# Fitting a Minibinder to a DUF3343 Surface

A phenylalanine stands out from a helix of the target, a DUF3343 domain-containing protein from an Oscillospiraceae bacterium. The site around it mixes small hydroxyl groups, hydrophobic patches and positive charges.

Target sequence: MKYYIAVFSSITFANRIKKKLENSPGYITLMHTPMQLSEKGCSYSLRFKEDKLNSVIETAKMMNIKIVSIYTEDNNKYIKIQ

Starting binder, 73 residues: NDEDDYFEGFSPEQKAAIRELDRIYDPWFRELKRFLNENKNDEEGRRKFRRRKRRFQRKWSRAMRRVDRILDD

In silico complex, binder last:
Amino acid sequence: MKYYIAVFSSITFANRIKKKLENSPGYITLMHTPMQLSEKGCSYSLRFKEDKLNSVIETAKMMNIKIVSIYTEDNNKYIKIQ
Amino acid sequence: NDEDDYFEGFSPEQKAAIRELDRIYDPWFRELKRFLNENKNDEEGRRKFRRRKRRFQRKWSRAMRRVDRILDD
Repeated sequence: MKYYIAVFSSITFANRIKKKLENSPGYITLMHTPMQLSEKGCSYSLRFKEDKLNSVIETAKMMNIKIVSIYTEDNNKYIKIQ
Repeated sequence: NDEDDYFEGFSPEQKAAIRELDRIYDPWFRELKRFLNENKNDEEGRRKFRRRKRRFQRKWSRAMRRVDRILDD
């Protein structure tokens, strides 16, 4: 099972996107950024599956929210894709 | 122009509102995660976590509505 981690600089940003998308079917949750992915001041992430990837990206654009980075997550292994 | 400014495109008032909300709720989210880790292994622990989470979510939703008004102007 593959997941995606989108990293944000603000819990407010992450939560605003989550609120816009949580009424649609599918998994999306707010979490602390895993320690190995954390950069200065970028401790909050959204975790979701592939069906939410485009929606997260497009919603962030519409809300003028910059996504710090996006990773795939597979069995606690992370690959940066953006 | 700061290319790495994650708050680019927000007014000074909007930036202040976002940063203030983050400052208030960062410690709450960390404590909530710690509480989950300490209490996830039994039913009573999970019930305590859900009560704490609900209280936080109500306060957070009220604060977010105020920030949303500032951001949507």

At the start, the binder's first helix and following loop lie against target F13, N64 and K66. Its second helix runs past target T12 toward Y44 and H32, and its third meets target N15 and R16. All structures and binding effects here are computed predictions, not laboratory measurements. Each variant is made from the working design, the best one so far, and compared with it.

## The loop and its neighboring helices

Up, down or flat: how does the variant with F10→Y, I18→V and F35→W affect predicted binding?

Up. In the binder's loop, Y10 keeps the old ring's packing against target F13 and N64 and adds a hydrogen bond to the N64 backbone. On the second helix, the smaller V18 still meets target T12 and F13, while position 35 makes no lasting contact. The new hydroxyl is a plausible cause, though it is not tested alone. All three mutations enter the working design.

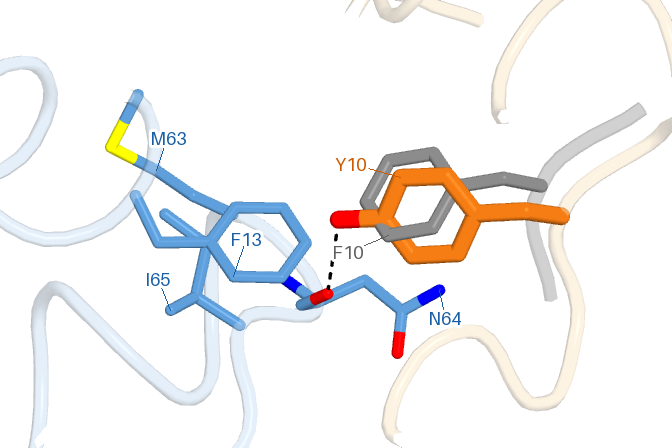
Binder F10→Y, with the old side chain gray, the new one orange, and target F13, M63, N64 and I65 blue. The close-ups each come from a single predicted structure, whose polar contacts are dashed; a bond that most other predictions lack is treated as absent in the text.

How does the variant with Y6→N, R30→E and L71→F stack up against the working design?

Far behind it in predicted binding, with no reliable placement on the target. Before the change, binder Y6 rests on target S9, K66 and V68, binder R30 grazes target H32 and Y44, and binder L71 lies against target R16. Lost packing at either end could be responsible.

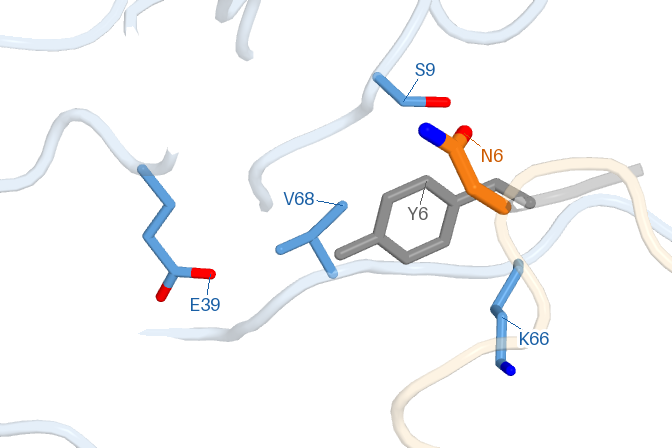
Binder Y6→N, overlaid on the earlier pose, near target S9, K66 and V68.

Are V18→L, D22→Q and M64→A predicted to make the binder stick better?

No, modelled binding is far worse, and the bound arrangement is uncertain. D22, on the binder's second helix, normally hydrogen-bonds to target S10 and T12, including the T12 backbone, a geometry that a longer, neutral glutamine may not match. Binder V18 against target T12 and F13, and binder M64 against target R16, change too, so the blame cannot be assigned.

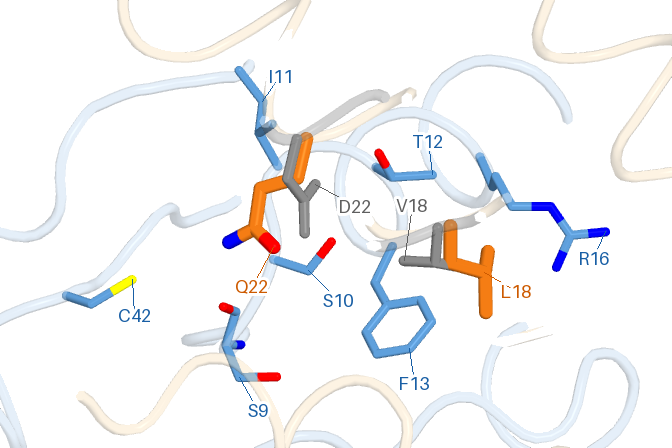
Binder D22→Q and V18→L, overlaid on the earlier pose, near target S10, I11, T12 and F13.

## The second helix beside target H32 and Y44

Does F29→E alone send predicted binding up, send it down or leave it flat?

Down. The binder's F29 ring covers target I11, L30, M31, H32 and Y44. With glutamate there, the binder sits differently, and E29 forms a salt bridge with target R16. That ion pair apparently fails to repay the lost hydrophobic packing.

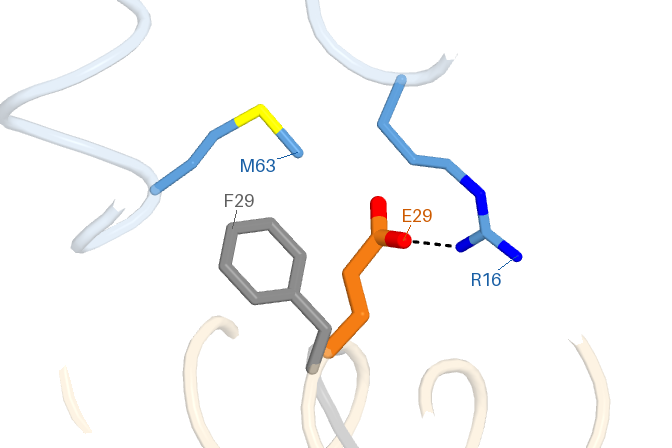
Binder F29→E near target R16 and M63, with the old binder overlaid on the new pose.

Where does the variant with S11→T, F29→E and M64→L stand against the working design?

Far behind in the prediction, and no trustworthy complex emerges. The binder again gives up its F29 ring, and a branched leucine replaces the flexible methionine that lies along target R16. Binder S11, in the loop, has no stable contact to lose, though an effect on loop shape is possible.

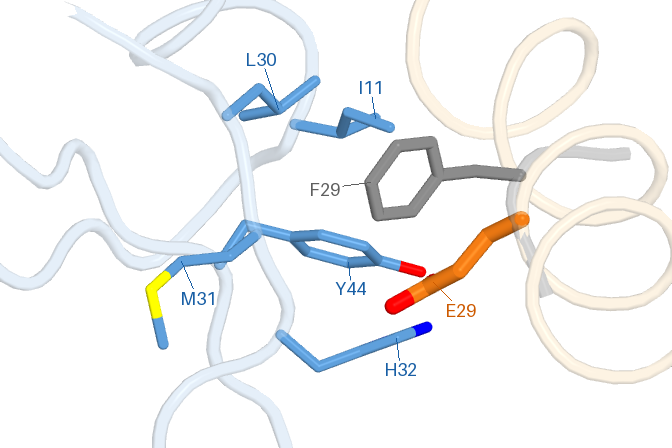
Binder F29→E, overlaid on the earlier pose, near target I11, L30, M31, H32 and Y44.

Would you expect F29→Y, K33→H and D68→F to tighten binding?

No, predicted binding is much weaker, and the binder cannot be placed with confidence. Tyrosine adds a hydroxyl to the packed ring at binder position 29, and histidine replaces a lysine that only brushes target L30 and H32. On the third helix, phenylalanine cannot keep D68's salt bridge to target R16. The lost charge is a reasonable suspect, but is not isolated.

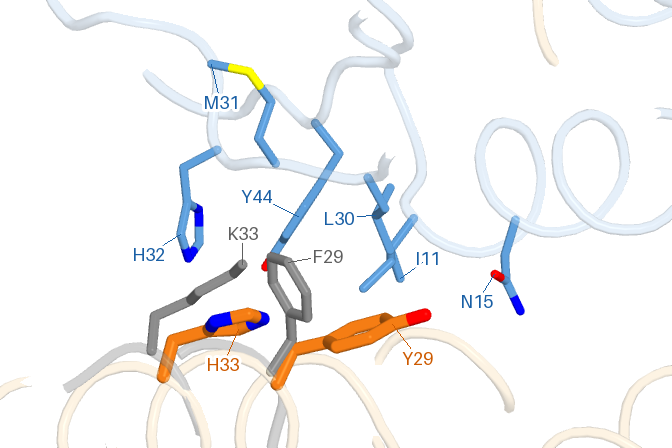
Binder F29→Y and K33→H, overlaid on the earlier pose, near target I11, L30, H32 and Y44.

Up, down or flat: what does R30→Q do to computed binding?

Flat. Binder R30 only skims target H32 and Y44, and Q30 holds no lasting contact, which suggests a peripheral position. A salt bridge appears elsewhere, between binder E8 and target K66, without a clear net benefit. The working design keeps R30.

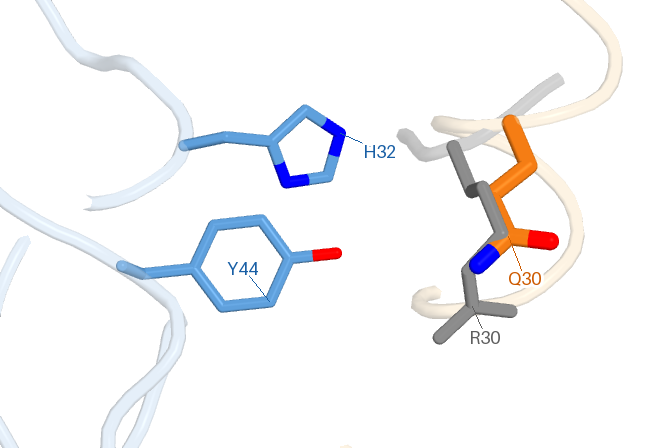
Binder R30→Q beside target H32 and Y44.

How does the variant with P27→R, F29→E and S61→D compare with the working design?

Ahead of it in predicted binding. Binder E29 now lies against target H32 and hydrogen-bonds to it, replacing the ring's broader packing. On the third helix, previously unengaged position 61 gains a salt bridge to target K19, while binder M64 leaves target R16. Position 27 has no steady contact either way, but removing a proline may stabilize the second helix. Since F29→E alone does worse, its companions probably supply the gain or let the glutamate fit. All three are carried forward.

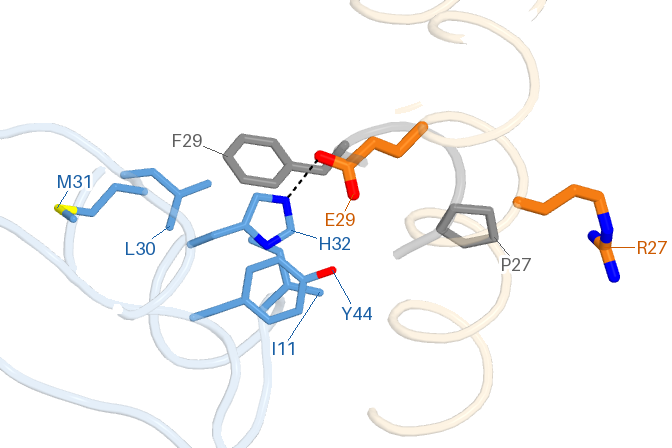
Binder F29→E and P27→R with target I11, L30, M31, H32 and Y44.

## The flanks around target R16 and K66

Do E44→R, D68→E and D72→N improve the binder's predicted grip?

No, they make it far worse, leaving no dependable bound structure. Binder D68 and D72 both form salt bridges with target R16 in the working design, whereas binder E44 has no regular partner on the target. Lengthening one acid and neutralizing the other may break up that pairing.

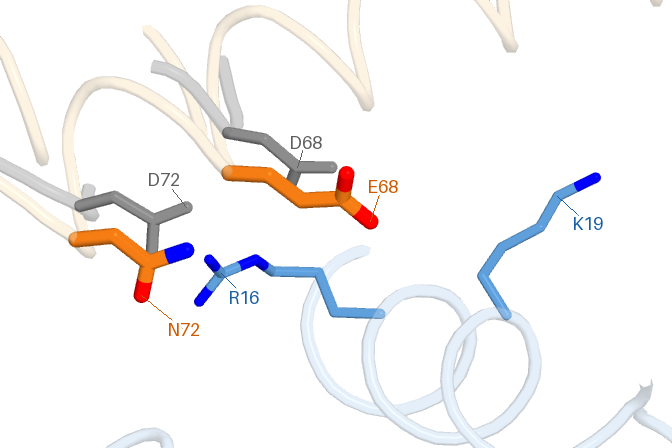
Binder D68→E and D72→N, overlaid on the earlier pose, near target R16 and K19.

With D5→K, Y6→D and M64→L, is modelled binding up, down or flat?

Flat. Binder position 6 trades ring packing on target S9, K66 and V68 for a hydrogen bond to S9 and a salt bridge to K66, perhaps an even exchange. Binder position 5 still only grazes K66, and position 64 shifts from target N15 to K19. None of these mutations is kept.

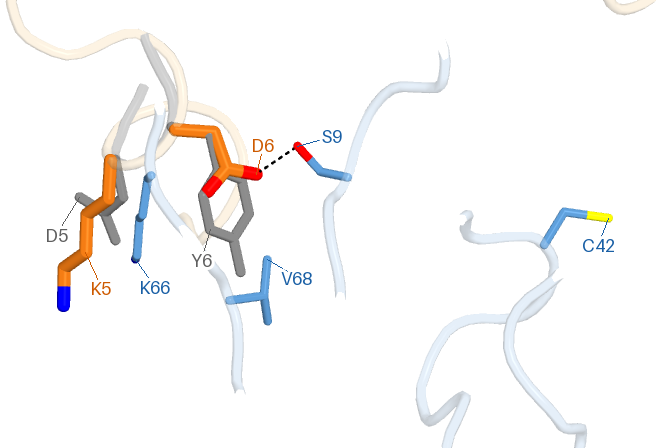
Binder Y6→D and D5→K beside target S9, K66 and V68.

How does the variant with F7→Y, K33→E and L36→A measure up to the working design?

Roughly level in the prediction, so it is set aside. Binder Y7 leans on target F13 as F7 does, suggesting that the ring does the work and the hydroxyl is tolerated. Binder positions 33 and 36 have no persistent target contact before or after.

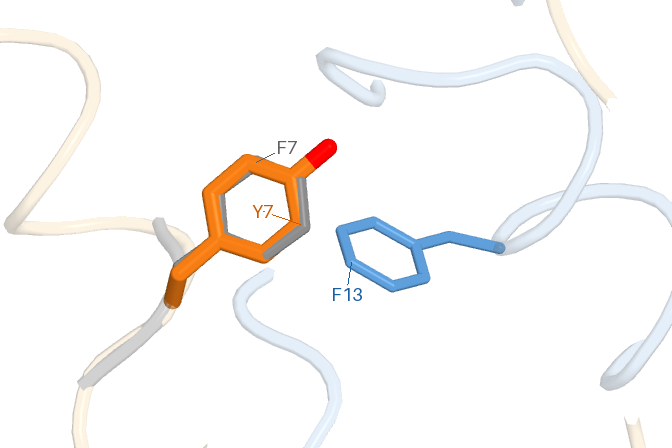
Binder F7→Y beside target F13.

Should E43→A, K53→F and M64→L make the binder stick better?

No, predicted binding stays about where it is, and the working design is unchanged. Binder positions 43 and 53 do not engage the target in either form. Binder M64 rests on target N15, while L64 only brushes target T12, R16 and K19, so close packing here seems dispensable in this design.

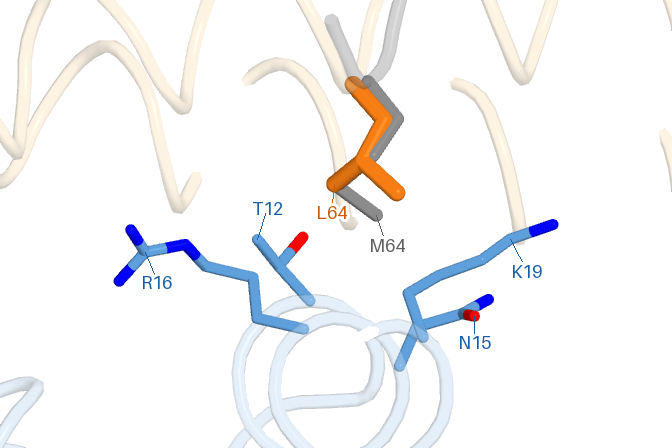
Binder M64→L among target T12, N15, R16 and K19.

## The target surface from S10 to N15

Up, down or flat: where do F7→E, G9→S and Y10→R take predicted binding?

Sharply down, with no convincing fit to the target. Binder F7 and Y10 both normally press on target F13, and Y10 also bonds to the backbone of target N64, a residue that binder G9 just reaches. Charged side chains probably cover F13 poorly, and losing glycine may also strain the loop.

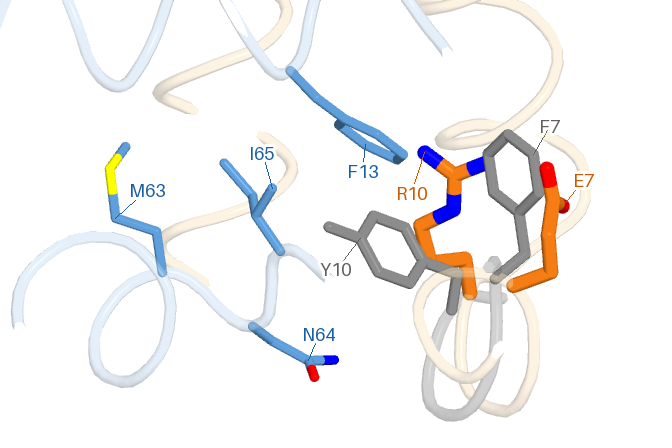
Binder Y10→R and F7→E, overlaid on the earlier pose, near target F13, M63, N64 and I65.

How does the variant with V18→L, D22→T and D26→F fare against the working design?

It falls far behind in computed binding, and its placement is unresolved. Threonine removes the binder carboxylate held by target S10 and T12, and phenylalanine cannot reproduce D26's hydrogen bond to target Y44. Leucine also adds bulk against target T12 and F13. Any of these could contribute.

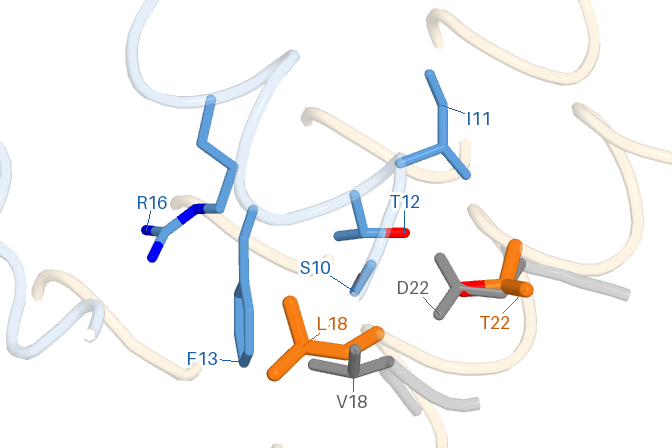
Binder D22→T and V18→L, overlaid on the earlier pose, near target S10, I11, T12 and F13.

Is the binder expected to hold on better with Y6→F, V18→G and L71→Y?

No, predicted binding is far poorer, with no credible docked arrangement. Glycine removes the binder side chain that meets target T12 and F13 and may loosen the second helix. Binder position 6 also loses its hydroxyl near target S9 and K66, and position 71 gains a bulky ring by target R16, so the cause stays open.

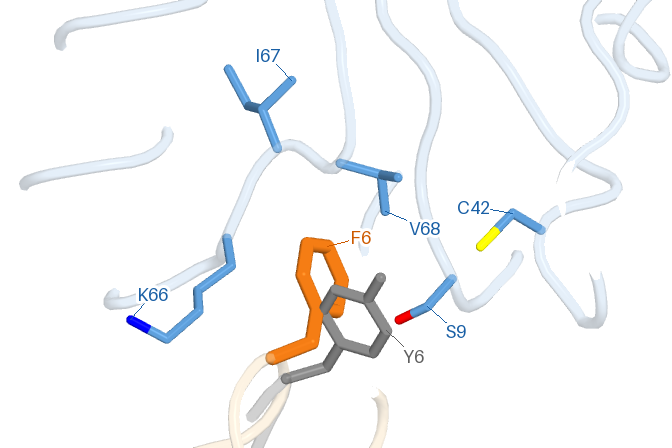
Binder Y6→F, overlaid on the earlier pose, near target S9, K66 and V68.

For D22→S alone, is predicted binding up, down or flat?

Far down, and the binder has no well-defined position. Binder D22 nestles against target S10 and I11 and hydrogen-bonds to S10, T12 and the T12 backbone. A carboxylate suits the start of a helix, where backbone NH groups lack partners, and serine is probably too short and lacks the charge to substitute. This loss could also account for the earlier variants carrying Q22 or T22.

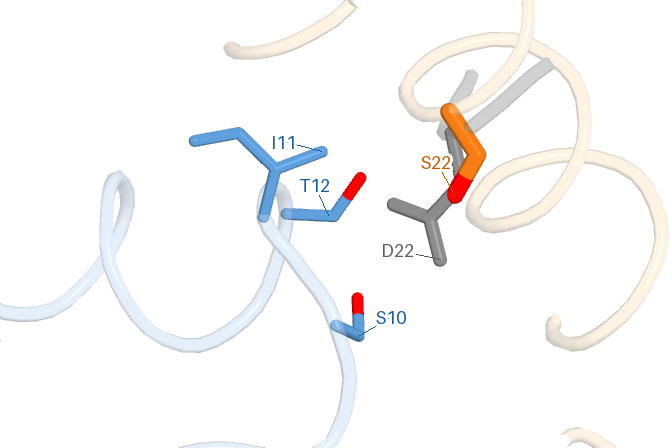
Binder D22→S, overlaid on the earlier pose, near target S10, I11 and T12.

How does the W60→Y variant stack up against the working design?

Ahead of it in predicted binding. On the binder's third helix, W60 by now only skims target T12 and N15, whereas Y60 hydrogen-bonds to N15. Binder E29 also gains a hydrogen bond to target Y44, and binder M64 returns to target R16. The smaller ring and its hydroxyl may let both helices settle more closely. The mutation is kept.

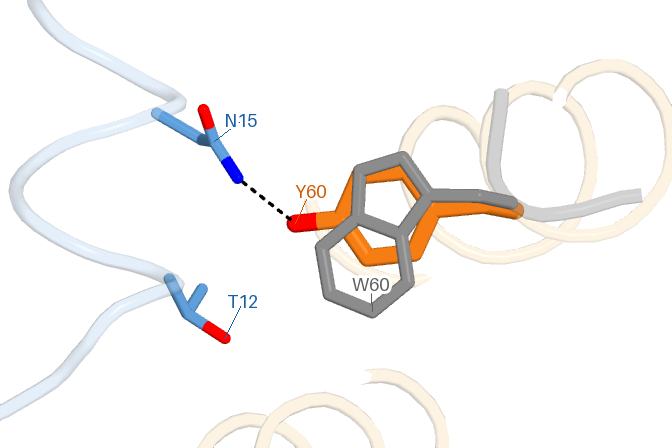
Binder W60→Y beside target T12 and N15.

## The whole interface

That last variant is the best overall, with predicted binding far better than the start and a confidently modelled interface. It carries F10→Y, I18→V, P27→R, F29→E, F35→W, W60→Y and S61→D.

Final binder: NDEDDYFEGYSPEQKAAVRELDRIYDRWERELKRWLNENKNDEEGRRKFRRRKRRFQRKYDRAMRRVDRILDD

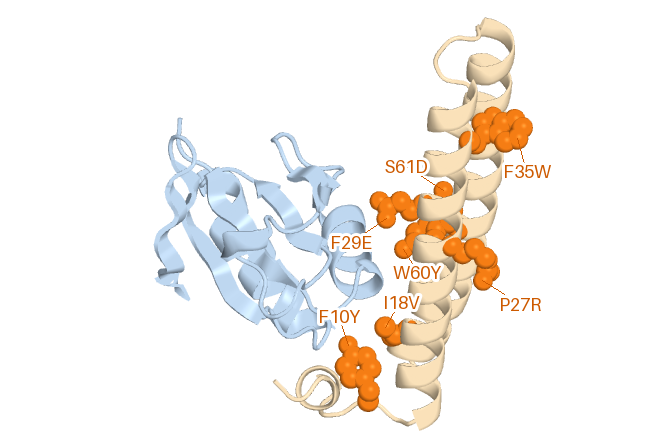
The final complex, with the target pale blue, the binder pale orange and side chains that differ from the start as orange spheres.

The predictions favor an aspartate at binder position 22, bonded to target S10 and T12, with hydrophobic support from binder V18 and L21. They also favor aromatic rings at binder positions 7 and 10 against target F13, and tyrosines at 10 and 60 to reach target N64 and N15. The evidence is most direct for D22 and Y60, where single mutations isolate the effect.

On the flanks, the favored design surrounds target R16 with binder D68, L71 and D72, and rests binder Y25 on target I11 and Y44. Binder position 6 appears to accept tyrosine or aspartate beside target K66. Binder E29 can bond to target H32 and Y44, but is favored only alongside R27 and D61.

The predictions argue against replacing binder D22 or removing the F29 ring on its own. Less certainly, since these mutations come in groups, they disfavor charges at binder positions 7 and 10, glycine at 18, and disturbing the acids that face target R16.